The macro domain of human coronavirus HKU1 replicase polyprotein 1ab poses a mixed chemical problem. At this site, a strand offers backbone groups for hydrogen bonding, while nearby helices present oily side chains among polar and charged ones. A binder has to cover the nonpolar surface without leaving buried polar groups unpaired.

Target sequence: ELAQLYGLCITPNVCFVKGDIINVARLVKADVIVNPANGHMLHGGGVAKAIAVAAGKKFSKETAAMVKSKGVCQVGDCYVSTGGKLCKTILNIVGPDARQDGRQSYVLLARAYKHLNNYDCCLSTLISAGIFSVPADVSLTYLLGVVDKQVILVSNNKEDFDIIQKCQITSV

Starting nanobody (VHH) sequence: QLQLVESGGGLVQAGGSMRLSCAASGTTNINYMGWHRQAPGKQRELVARIANGITDYDDSVKGRFTISRDNTKNTVYLQMNSLKVEDTAVYYCAALAEIPGSSSNFLELYWGQGTQVTVSS

Here is the predicted structure of the unmutated complex.
Amino acid sequence: ELAQLYGLCITPNVCFVKGDIINVARLVKADVIVNPANGHMLHGGGVAKAIAVAAGKKFSKETAAMVKSKGVCQVGDCYVSTGGKLCKTILNIVGPDARQDGRQSYVLLARAYKHLNNYDCCLSTLISAGIFSVPADVSLTYLLGVVDKQVILVSNNKEDFDIIQKCQITSV
Amino acid sequence: QLQLVESGGGLVQAGGSMRLSCAASGTTNINYMGWHRQAPGKQRELVARIANGITDYDDSVKGRFTISRDNTKNTVYLQMNSLKVEDTAVYYCAALAEIPGSSSNFLELYWGQGTQVTVSS
């Protein structure tokens, strides 16, 4: 339940990395990377664009073909694709937009994060933080409460670092 | 603050060998080290990495390049053999290291300033 997820802190299975997501992913040789995708797999901006550029045309063609064959990816769901030149596998996860999905945003965020449990280690950002308007501390709370596999959590944002540090202190 | 200083670059004939060094200075633990390169007009790409004694290489350099690390000096090396003109690039050292004052689960990406390697035909 949502109230039980508050107060969760950084666990041994989460490592936070401050840096550019593409260069971090390459240096650690991430096998599985979470792409904060939209349902149409139009990788036009932000982290999604950076991932698409690094992964290359095979990735873009495959995700476009998946929409054509399986339809628009629903909020909270995941289309699993090749990582192209970037990694082995990309989890194209559609996180909720708090301005559009309203009260359901938090149930959908839990559903989005559950996809990471299918893999031993995922490299990810905070799903739905930033332009999707879910507060970073809320997204972190769901990551910590829902994902029990290894996560390399990447951000270049000072606010995210401060939030994550505060969570670690209170958990001890 | 962690600083990375590359050395060992220069001009070499195709088929030759060269060894790059990257010395890390600072008071923090370093978890991952690697070499990247950027050829003219191209994006920076990972060449080789080492973490906890485990190495990995880009396919274009496998069998020709060897990364190694001296943990007592926080220094990483790149031995480059059988060099090709296509290996011409600025080579950058990169490291993921613990953020000062934070736990071992908090890392930051650091870069060196680069060293030029030029392979002539």

All structures and binding effects here are computed estimates that await experimental testing. Residues are numbered sequentially along each chain, not by an antibody scheme. Every substitution is in the binder, and each mutant is compared with the parent, the best design up to that point.

## Mutant 1

What happens on changing isoleucine 30 to serine in CDR1 and aspartate 56 to serine in CDR2?

Prediction: The calculation strongly disfavors the pair, so the parent stays. Binder Asp56 forms a salt bridge with target Lys29, whereas Ile30 has no lasting contact. The mutant cannot be placed reliably. Losing the charge pair may contribute, but neither substitution is tested alone.

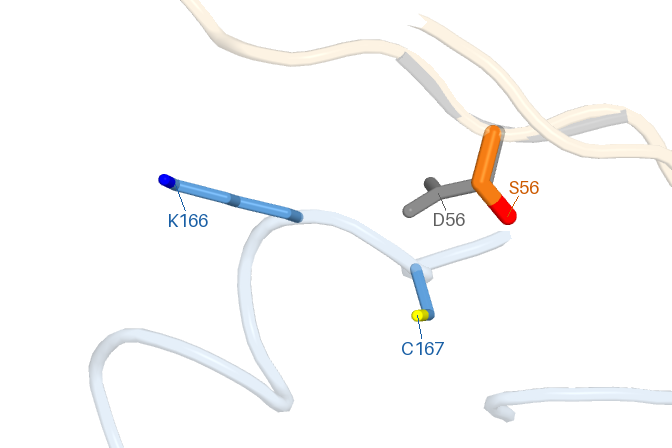
Aspartate 56 to serine, with the parent overlaid on the new pose, showing the old side chain in gray, the new in orange, and target Lys166 and Cys167 in blue. Dashes in these pictures mark polar contacts in a single prediction; the discussion ignores those that don't recur across predictions.

## Mutant 2

How does glutamate 108 to tyrosine in CDR3 fare?

Prediction: It is predicted to impair binding severely and is dropped. Binder Glu108 rests against target Lys18, and with tyrosine no dependable binding arrangement emerges. A bulky, neutral ring may fit poorly where a flexible acid lies beside the lysine.

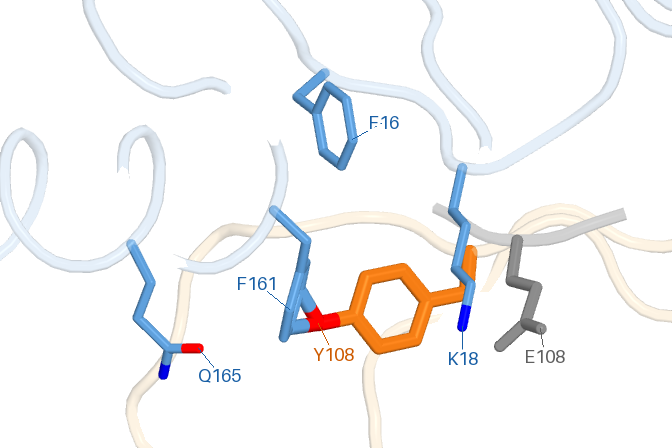
Glutamate 108 to tyrosine, with target Phe16, Lys18, Phe161 and Gln165.

## Mutant 3

What is the effect of asparagine 31 to leucine in CDR1?

Prediction: The predicted effect is large and positive, making this the new parent. Binder Asn31 has no consistent partner, but Leu31 lies against target Gly7. Glycine leaves its backbone accessible, and a nonpolar side chain may cover it more readily than a hydrated amide. Elsewhere, binder Asn105 gains packing against target Phe16, while binder Arg49 loses contact with target Lys29 and binder Ser103 loses its hydrogen bond to target Gln168.

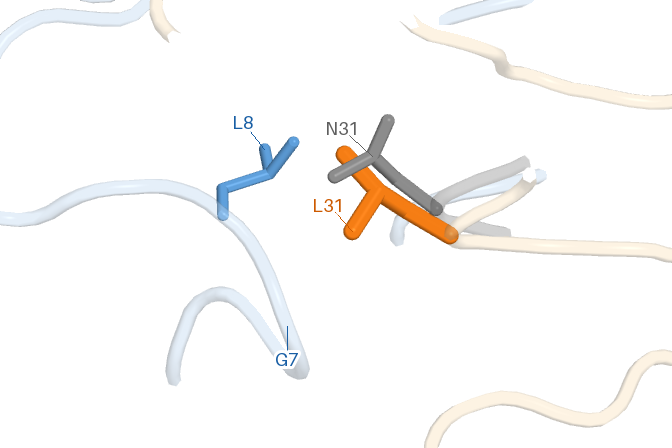
Asparagine 31 to leucine, with target Gly7 and Leu8.

## Mutant 4

What follows from leucine 31 to phenylalanine together with alanine 95 to tryptophan in CDR3?

Prediction: This mutant is expected to be a much weaker binder and is set aside. The nanobody sits differently, with residue 31 meeting target Gly145 instead of Gly7. Binder Ala95 grazes target Leu27, but Trp95 finds no steady partner. Either ring could be too large for the original arrangement.

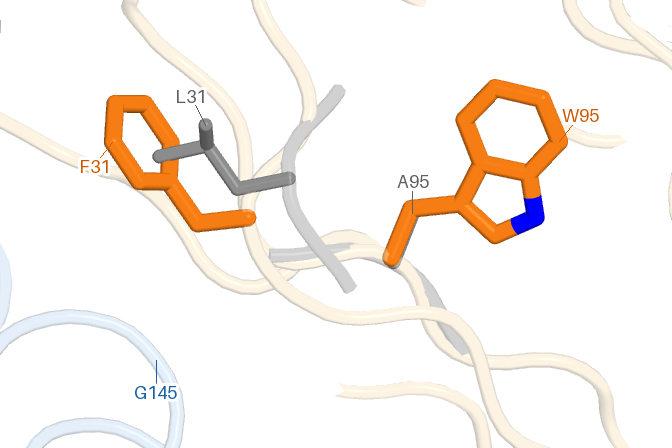
Leucine 31 to phenylalanine and alanine 95 to tryptophan, with target Gly145 and the parent overlaid on the new pose.

## Mutant 5

Within CDR3, what do serine 102 to leucine and leucine 107 to phenylalanine do?

Prediction: Together they are predicted to improve binding, and both carry forward. Binder residue 102 trades a hydrogen bond to target Gln165 for packing against it. Binder Phe107 keeps the backbone hydrogen bonds to target Phe16 and Lys18 and the contacts with Leu8 and Val17, and adds Leu5 and Cys15. Broader nonpolar coverage may explain the gain, though neither substitution can be credited separately.

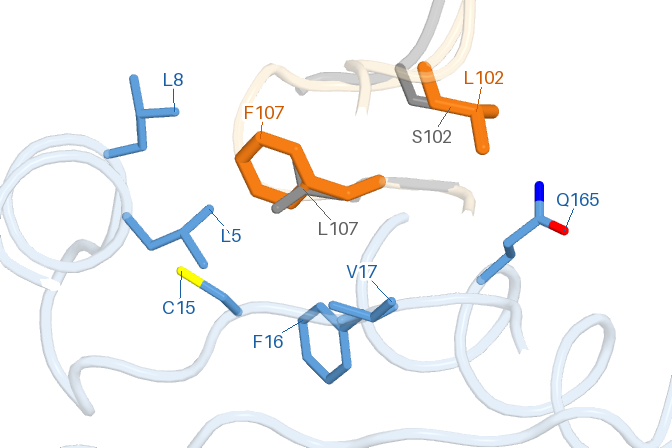
Leucine 107 to phenylalanine and serine 102 to leucine, with target Leu5, Leu8, Cys15, Phe16, Val17 and Gln165.

## Mutant 6

How does the design respond to serine 103 to proline in CDR3?

Prediction: The substitution is predicted to be harmless, with no clear gain, so the parent stays. Neither side chain holds a target contact. Binder Tyr32 gains hydrogen bonds to the backbone of target Ala3 and Gln4, without apparent benefit.

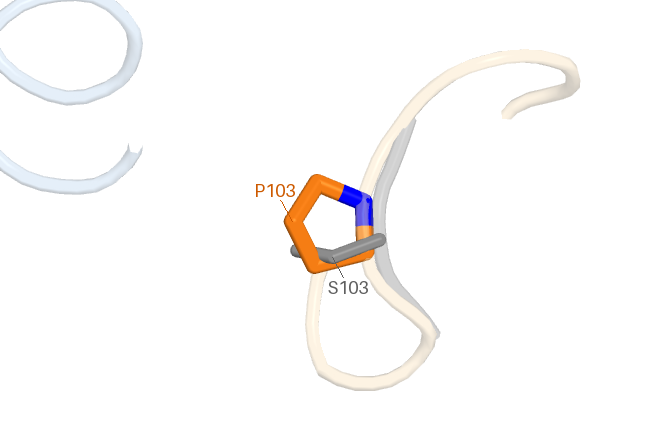
Serine 103 to proline, with no target residue near enough to draw.

## Mutant 7

What comes of asparagine 52 to serine in CDR2 plus phenylalanine 107 to leucine?

Prediction: The predicted effect is about neutral, and neither is kept. Binder residue 52 loses a marginal contact with target Gln4. Binder Leu107 gives up target Leu5 and Leu8 but retains Cys15, Val17 and the backbone hydrogen bonds, which suggests that the strand contacts matter more than the ring's extra reach.

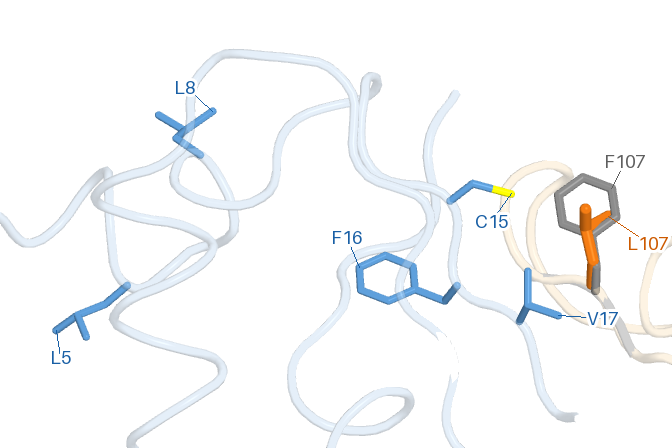
Phenylalanine 107 to leucine, with target Leu5, Leu8, Cys15, Phe16 and Val17.

## Mutant 8

What results from leucine 31 to isoleucine and aspartate 56 to asparagine?

Prediction: The pair is predicted to be very harmful and is discarded. In this parent, Leu31 nestles against target Gln4 and Leu5, whereas Ile31 only brushes Gly7 and Leu8. Binder Asn56 still touches target Lys29 but forms no salt bridge. Both substitutions conserve size, so branching at 31, charge at 56, or both may matter.

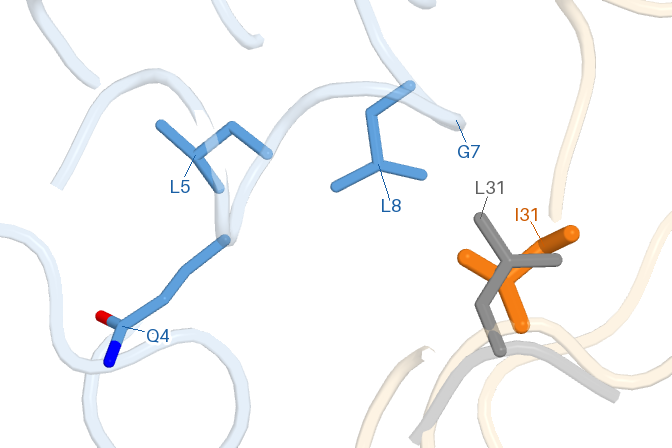
Leucine 31 to isoleucine, with target Gln4, Leu5, Gly7 and Leu8.

## Mutant 9

How do leucine 31 to glutamine and, in CDR3, leucine 109 to glutamine affect binding?

Prediction: A far weaker binder is expected, leaving the parent in place. Binder Gln31 loses target Gln4 and Leu5 and scarcely reaches Gly7. Binder Gln109 keeps the backbone bond to target Lys18 and the contact with Val24, but exchanges Asn23 for Gly19. Polar amides are plausibly poor replacements for leucine at one or both patches.

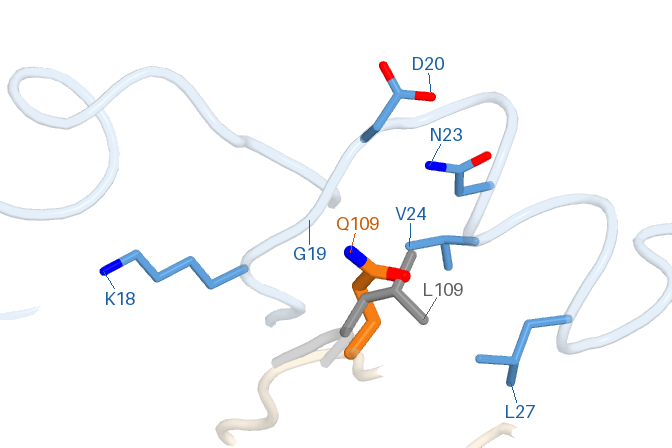
Leucine 109 to glutamine, with target Lys18, Gly19, Asp20, Asn23, Val24 and Leu27.

## Mutant 10

What if aspartate 56 to serine accompanies phenylalanine 107 to leucine?

Prediction: The predicted effect is probably negative, and the parent remains. Binder Ser56 hardly reaches target Lys29 and loses the salt bridge, while binder Leu107 again keeps the strand contacts without target Leu5 and Leu8. Since mutant 7 tolerates Leu107, the missing charge is the likelier cause.

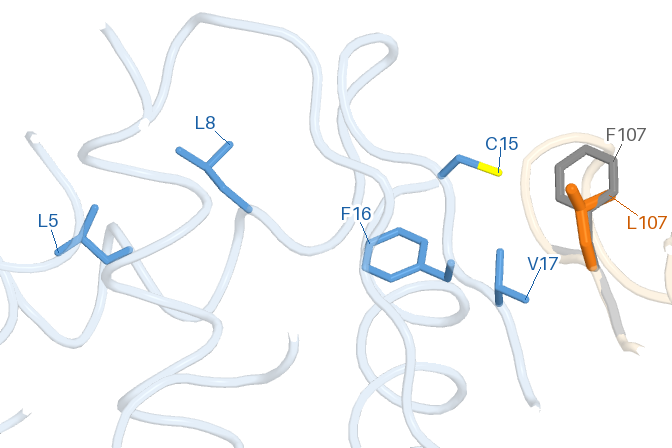
Phenylalanine 107 to leucine, shown with target Leu5, Leu8, Cys15, Phe16 and Val17.

## Mutant 11

What does alanine 51 to glutamate in CDR2 do?

Prediction: The calculation is indifferent to it, so the parent stays. Neither residue engages the target steadily, which may leave the new charge in water. Other contacts shuffle, with binder Leu102 replacing Phe106 against target Phe161.

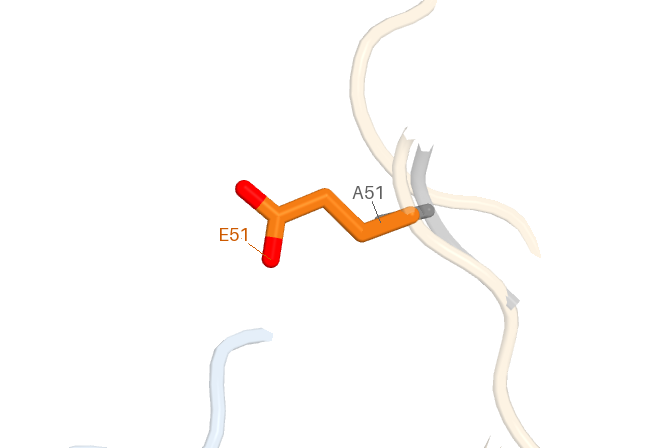
Alanine 51 to glutamate, with no target residue close enough to show.

## Mutant 12

What happens when alanine 51 to glutamate and serine 103 to proline are combined?

Prediction: The pair is predicted to be slightly helpful, and this mutant becomes the parent. Binder Glu51 still has no regular partner, while Pro103, unlike the serine, just brushes target Ile169. Proline might stiffen the loop, but the contacts do not explain the small gain, and each substitution alone is neutral.

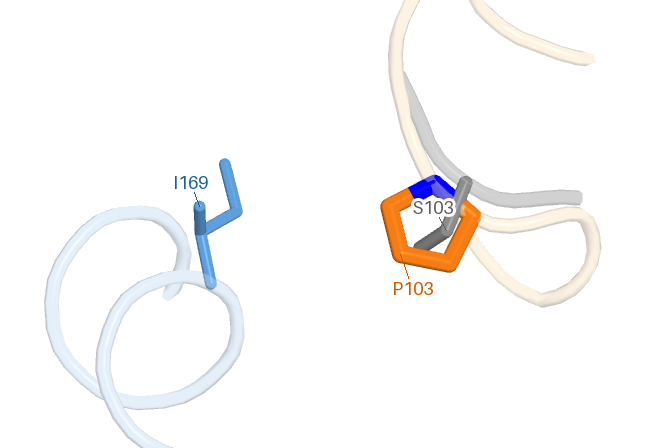
Serine 103 to proline, with target Ile169.

## Mutant 13

On this parent, how do asparagine 52 to serine and phenylalanine 107 to leucine fare?

Prediction: Binding is expected to stay about the same, and neither is adopted. Binder residue 52 lacks a stable contact in either form. Binder Leu107 matches Phe107 in covering target Cys15 and Val17 and bonding to the backbone of Phe16 and Lys18, so the ring appears dispensable.

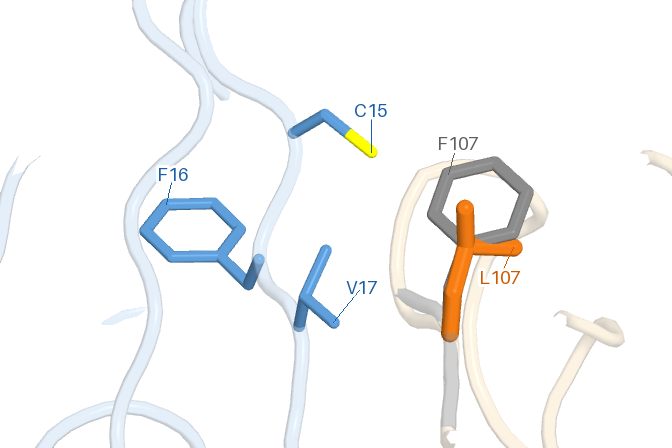
Phenylalanine 107 to leucine, with target Cys15, Phe16 and Val17.

## Mutant 14

What is the effect of leucine 102 to asparagine?

Prediction: It is predicted to be harmless but offers no advantage, so Leu102 stays. The binder's packing against target Gln165 becomes a hydrogen bond. Glutamine has both methylene groups and an amide, which may let it accept either kind of partner.

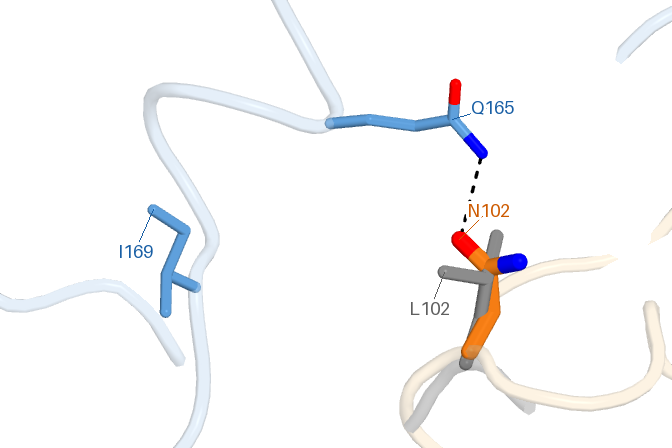
Leucine 102 to asparagine, with target Gln165 and Ile169.

## Mutant 15

How does leucine 109 to isoleucine compare with the parent?

Prediction: It is disfavored by the calculation and is not kept. Binder Ile109 preserves the backbone bond to target Lys18 and the contact with Asn23, but leans on Leu27 instead of Val24. As both side chains are nonpolar, shape seems responsible: branching next to the backbone may spoil the fit between strand and helix.

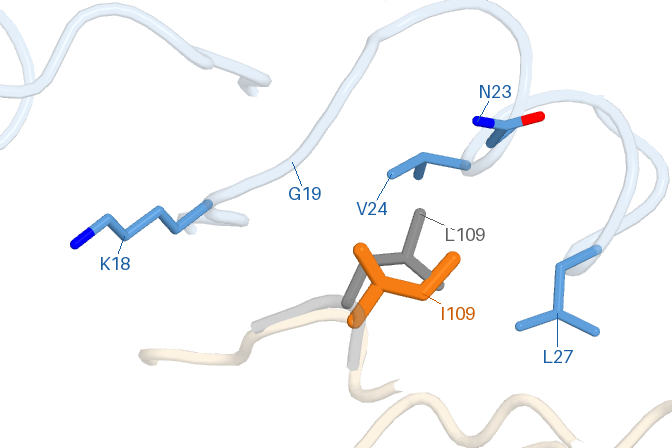
Leucine 109 to isoleucine, with target Lys18, Gly19, Asn23, Val24 and Leu27.

## Mutant 16

What follows from aspartate 56 to tryptophan with leucine 109 to tyrosine?

Prediction: The predicted effect is strongly negative, and the parent stands. Binder Asp56 normally pairs with target Lys29, and binder Leu109 fits against target Asn23 and Val24. The mutant has no trustworthy pose, so lost charge and added bulk are only possible explanations.

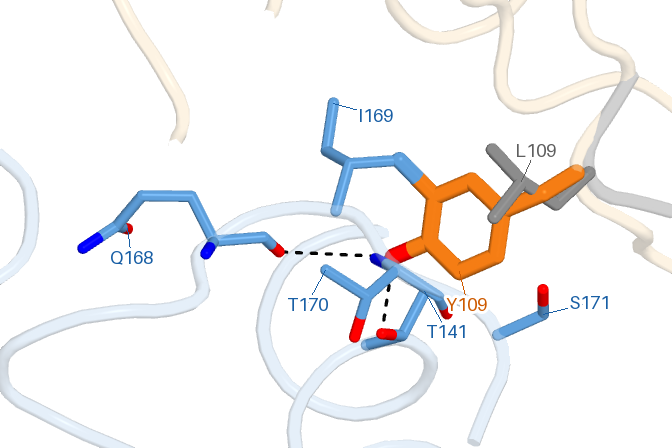
Leucine 109 to tyrosine, with the parent overlaid on the new pose and target Thr141, Gln168, Ile169, Thr170 and Ser171.

## Mutant 17

In CDR3, what do leucine 96 to asparagine and asparagine 105 to aspartate do?

Prediction: They are predicted to impair binding greatly and are dropped. Binder Leu96 lightly touches target Val17, Leu27 and Val28, while binder Asn105 hydrogen bonds to the backbone of target Val14 and Phe16. The mutant's placement is uncertain. Aspartate's side chain cannot donate a hydrogen bond as asparagine's can, and Asn96 would bring polarity to an oily patch; either could be costly.

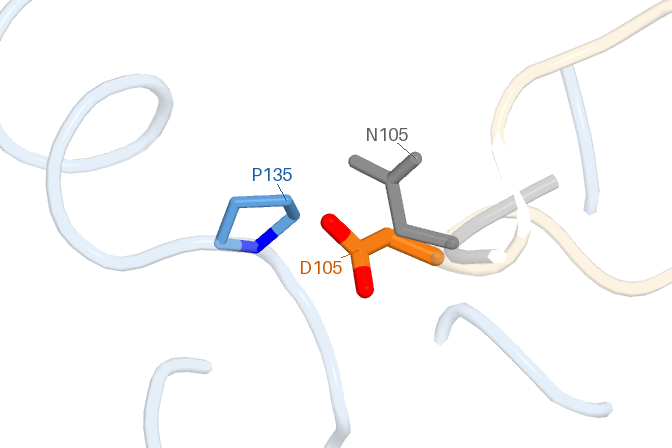
Asparagine 105 to aspartate, with the parent overlaid on the new pose and target Pro135.

## Mutant 18

What comes of phenylalanine 107 to tryptophan plus glutamate 108 to serine?

Prediction: The calculation shows no real preference, so the parent is retained. Binder Trp107 keeps the backbone bonds and the packing against target Cys15 and Val17. Binder residue 108 swaps packing against target Lys18 for a hydrogen bond to its backbone, suggesting that an acid is not essential here.

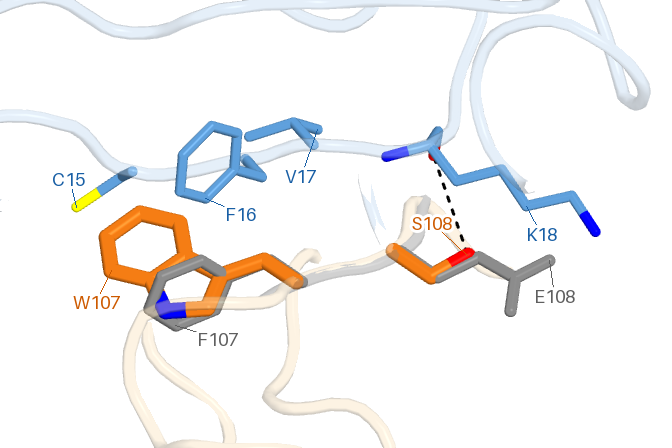
Phenylalanine 107 to tryptophan and glutamate 108 to serine, with target Cys15, Phe16, Val17 and Lys18.

## What the target wants

The best design overall is mutant 12, expected to be a much stronger binder than the start. It carries Leu31, Glu51, Leu102, Pro103 and Phe107.

Final sequence: QLQLVESGGGLVQAGGSMRLSCAASGTTNILYMGWHRQAPGKQRELVARIENGITDYDDSVKGRFTISRDNTKNTVYLQMNSLKVEDTAVYYCAALAEIPGLPSNFFELYWGQGTQVTVSS

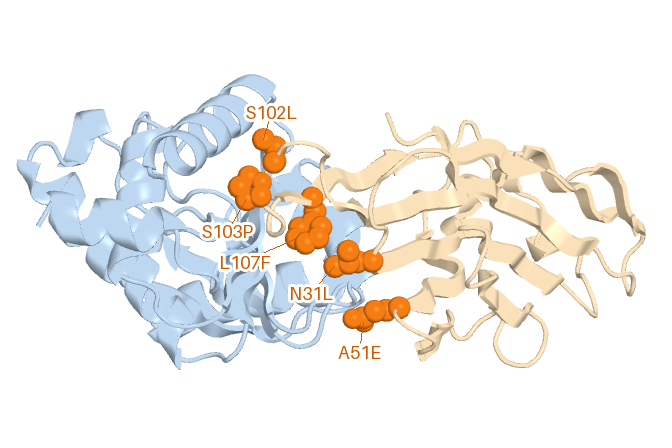
The final complex, with the target in pale blue, the binder in pale orange and side chains that differ from the start as orange spheres.

The predictions favor a CDR3 that pairs with the target strand, using the backbone of binder residues 105, 107 and 109 to bond with target Phe16 and Lys18. Along this stretch they favor keeping Asn105, a sizeable hydrophobic residue at 107, and leucine at 109 against target Asn23 and Val24. Outside it, binder Leu31 gives the clearest single gain, and binder Asp56 appears worth keeping opposite target Lys29.

In the model, binder Ile99 and Phe106 cover target Phe161, binder Tyr32 and Arg49 cover target Leu27, and framework Leu46 and Trp111 meet target Arg26 and Asn23, although no mutant tests these positions. Binder positions 51, 52, 102 and 103 tolerate the alternatives tried.

The predictions argue against tyrosine at 108 and isoleucine at 109. With less certainty, because the evidence comes from paired substitutions, they also disfavor replacing Leu31, removing the charge at 56, placing tryptophan at 95, making 96 polar or 105 acidic, and putting glutamine or tyrosine at 109.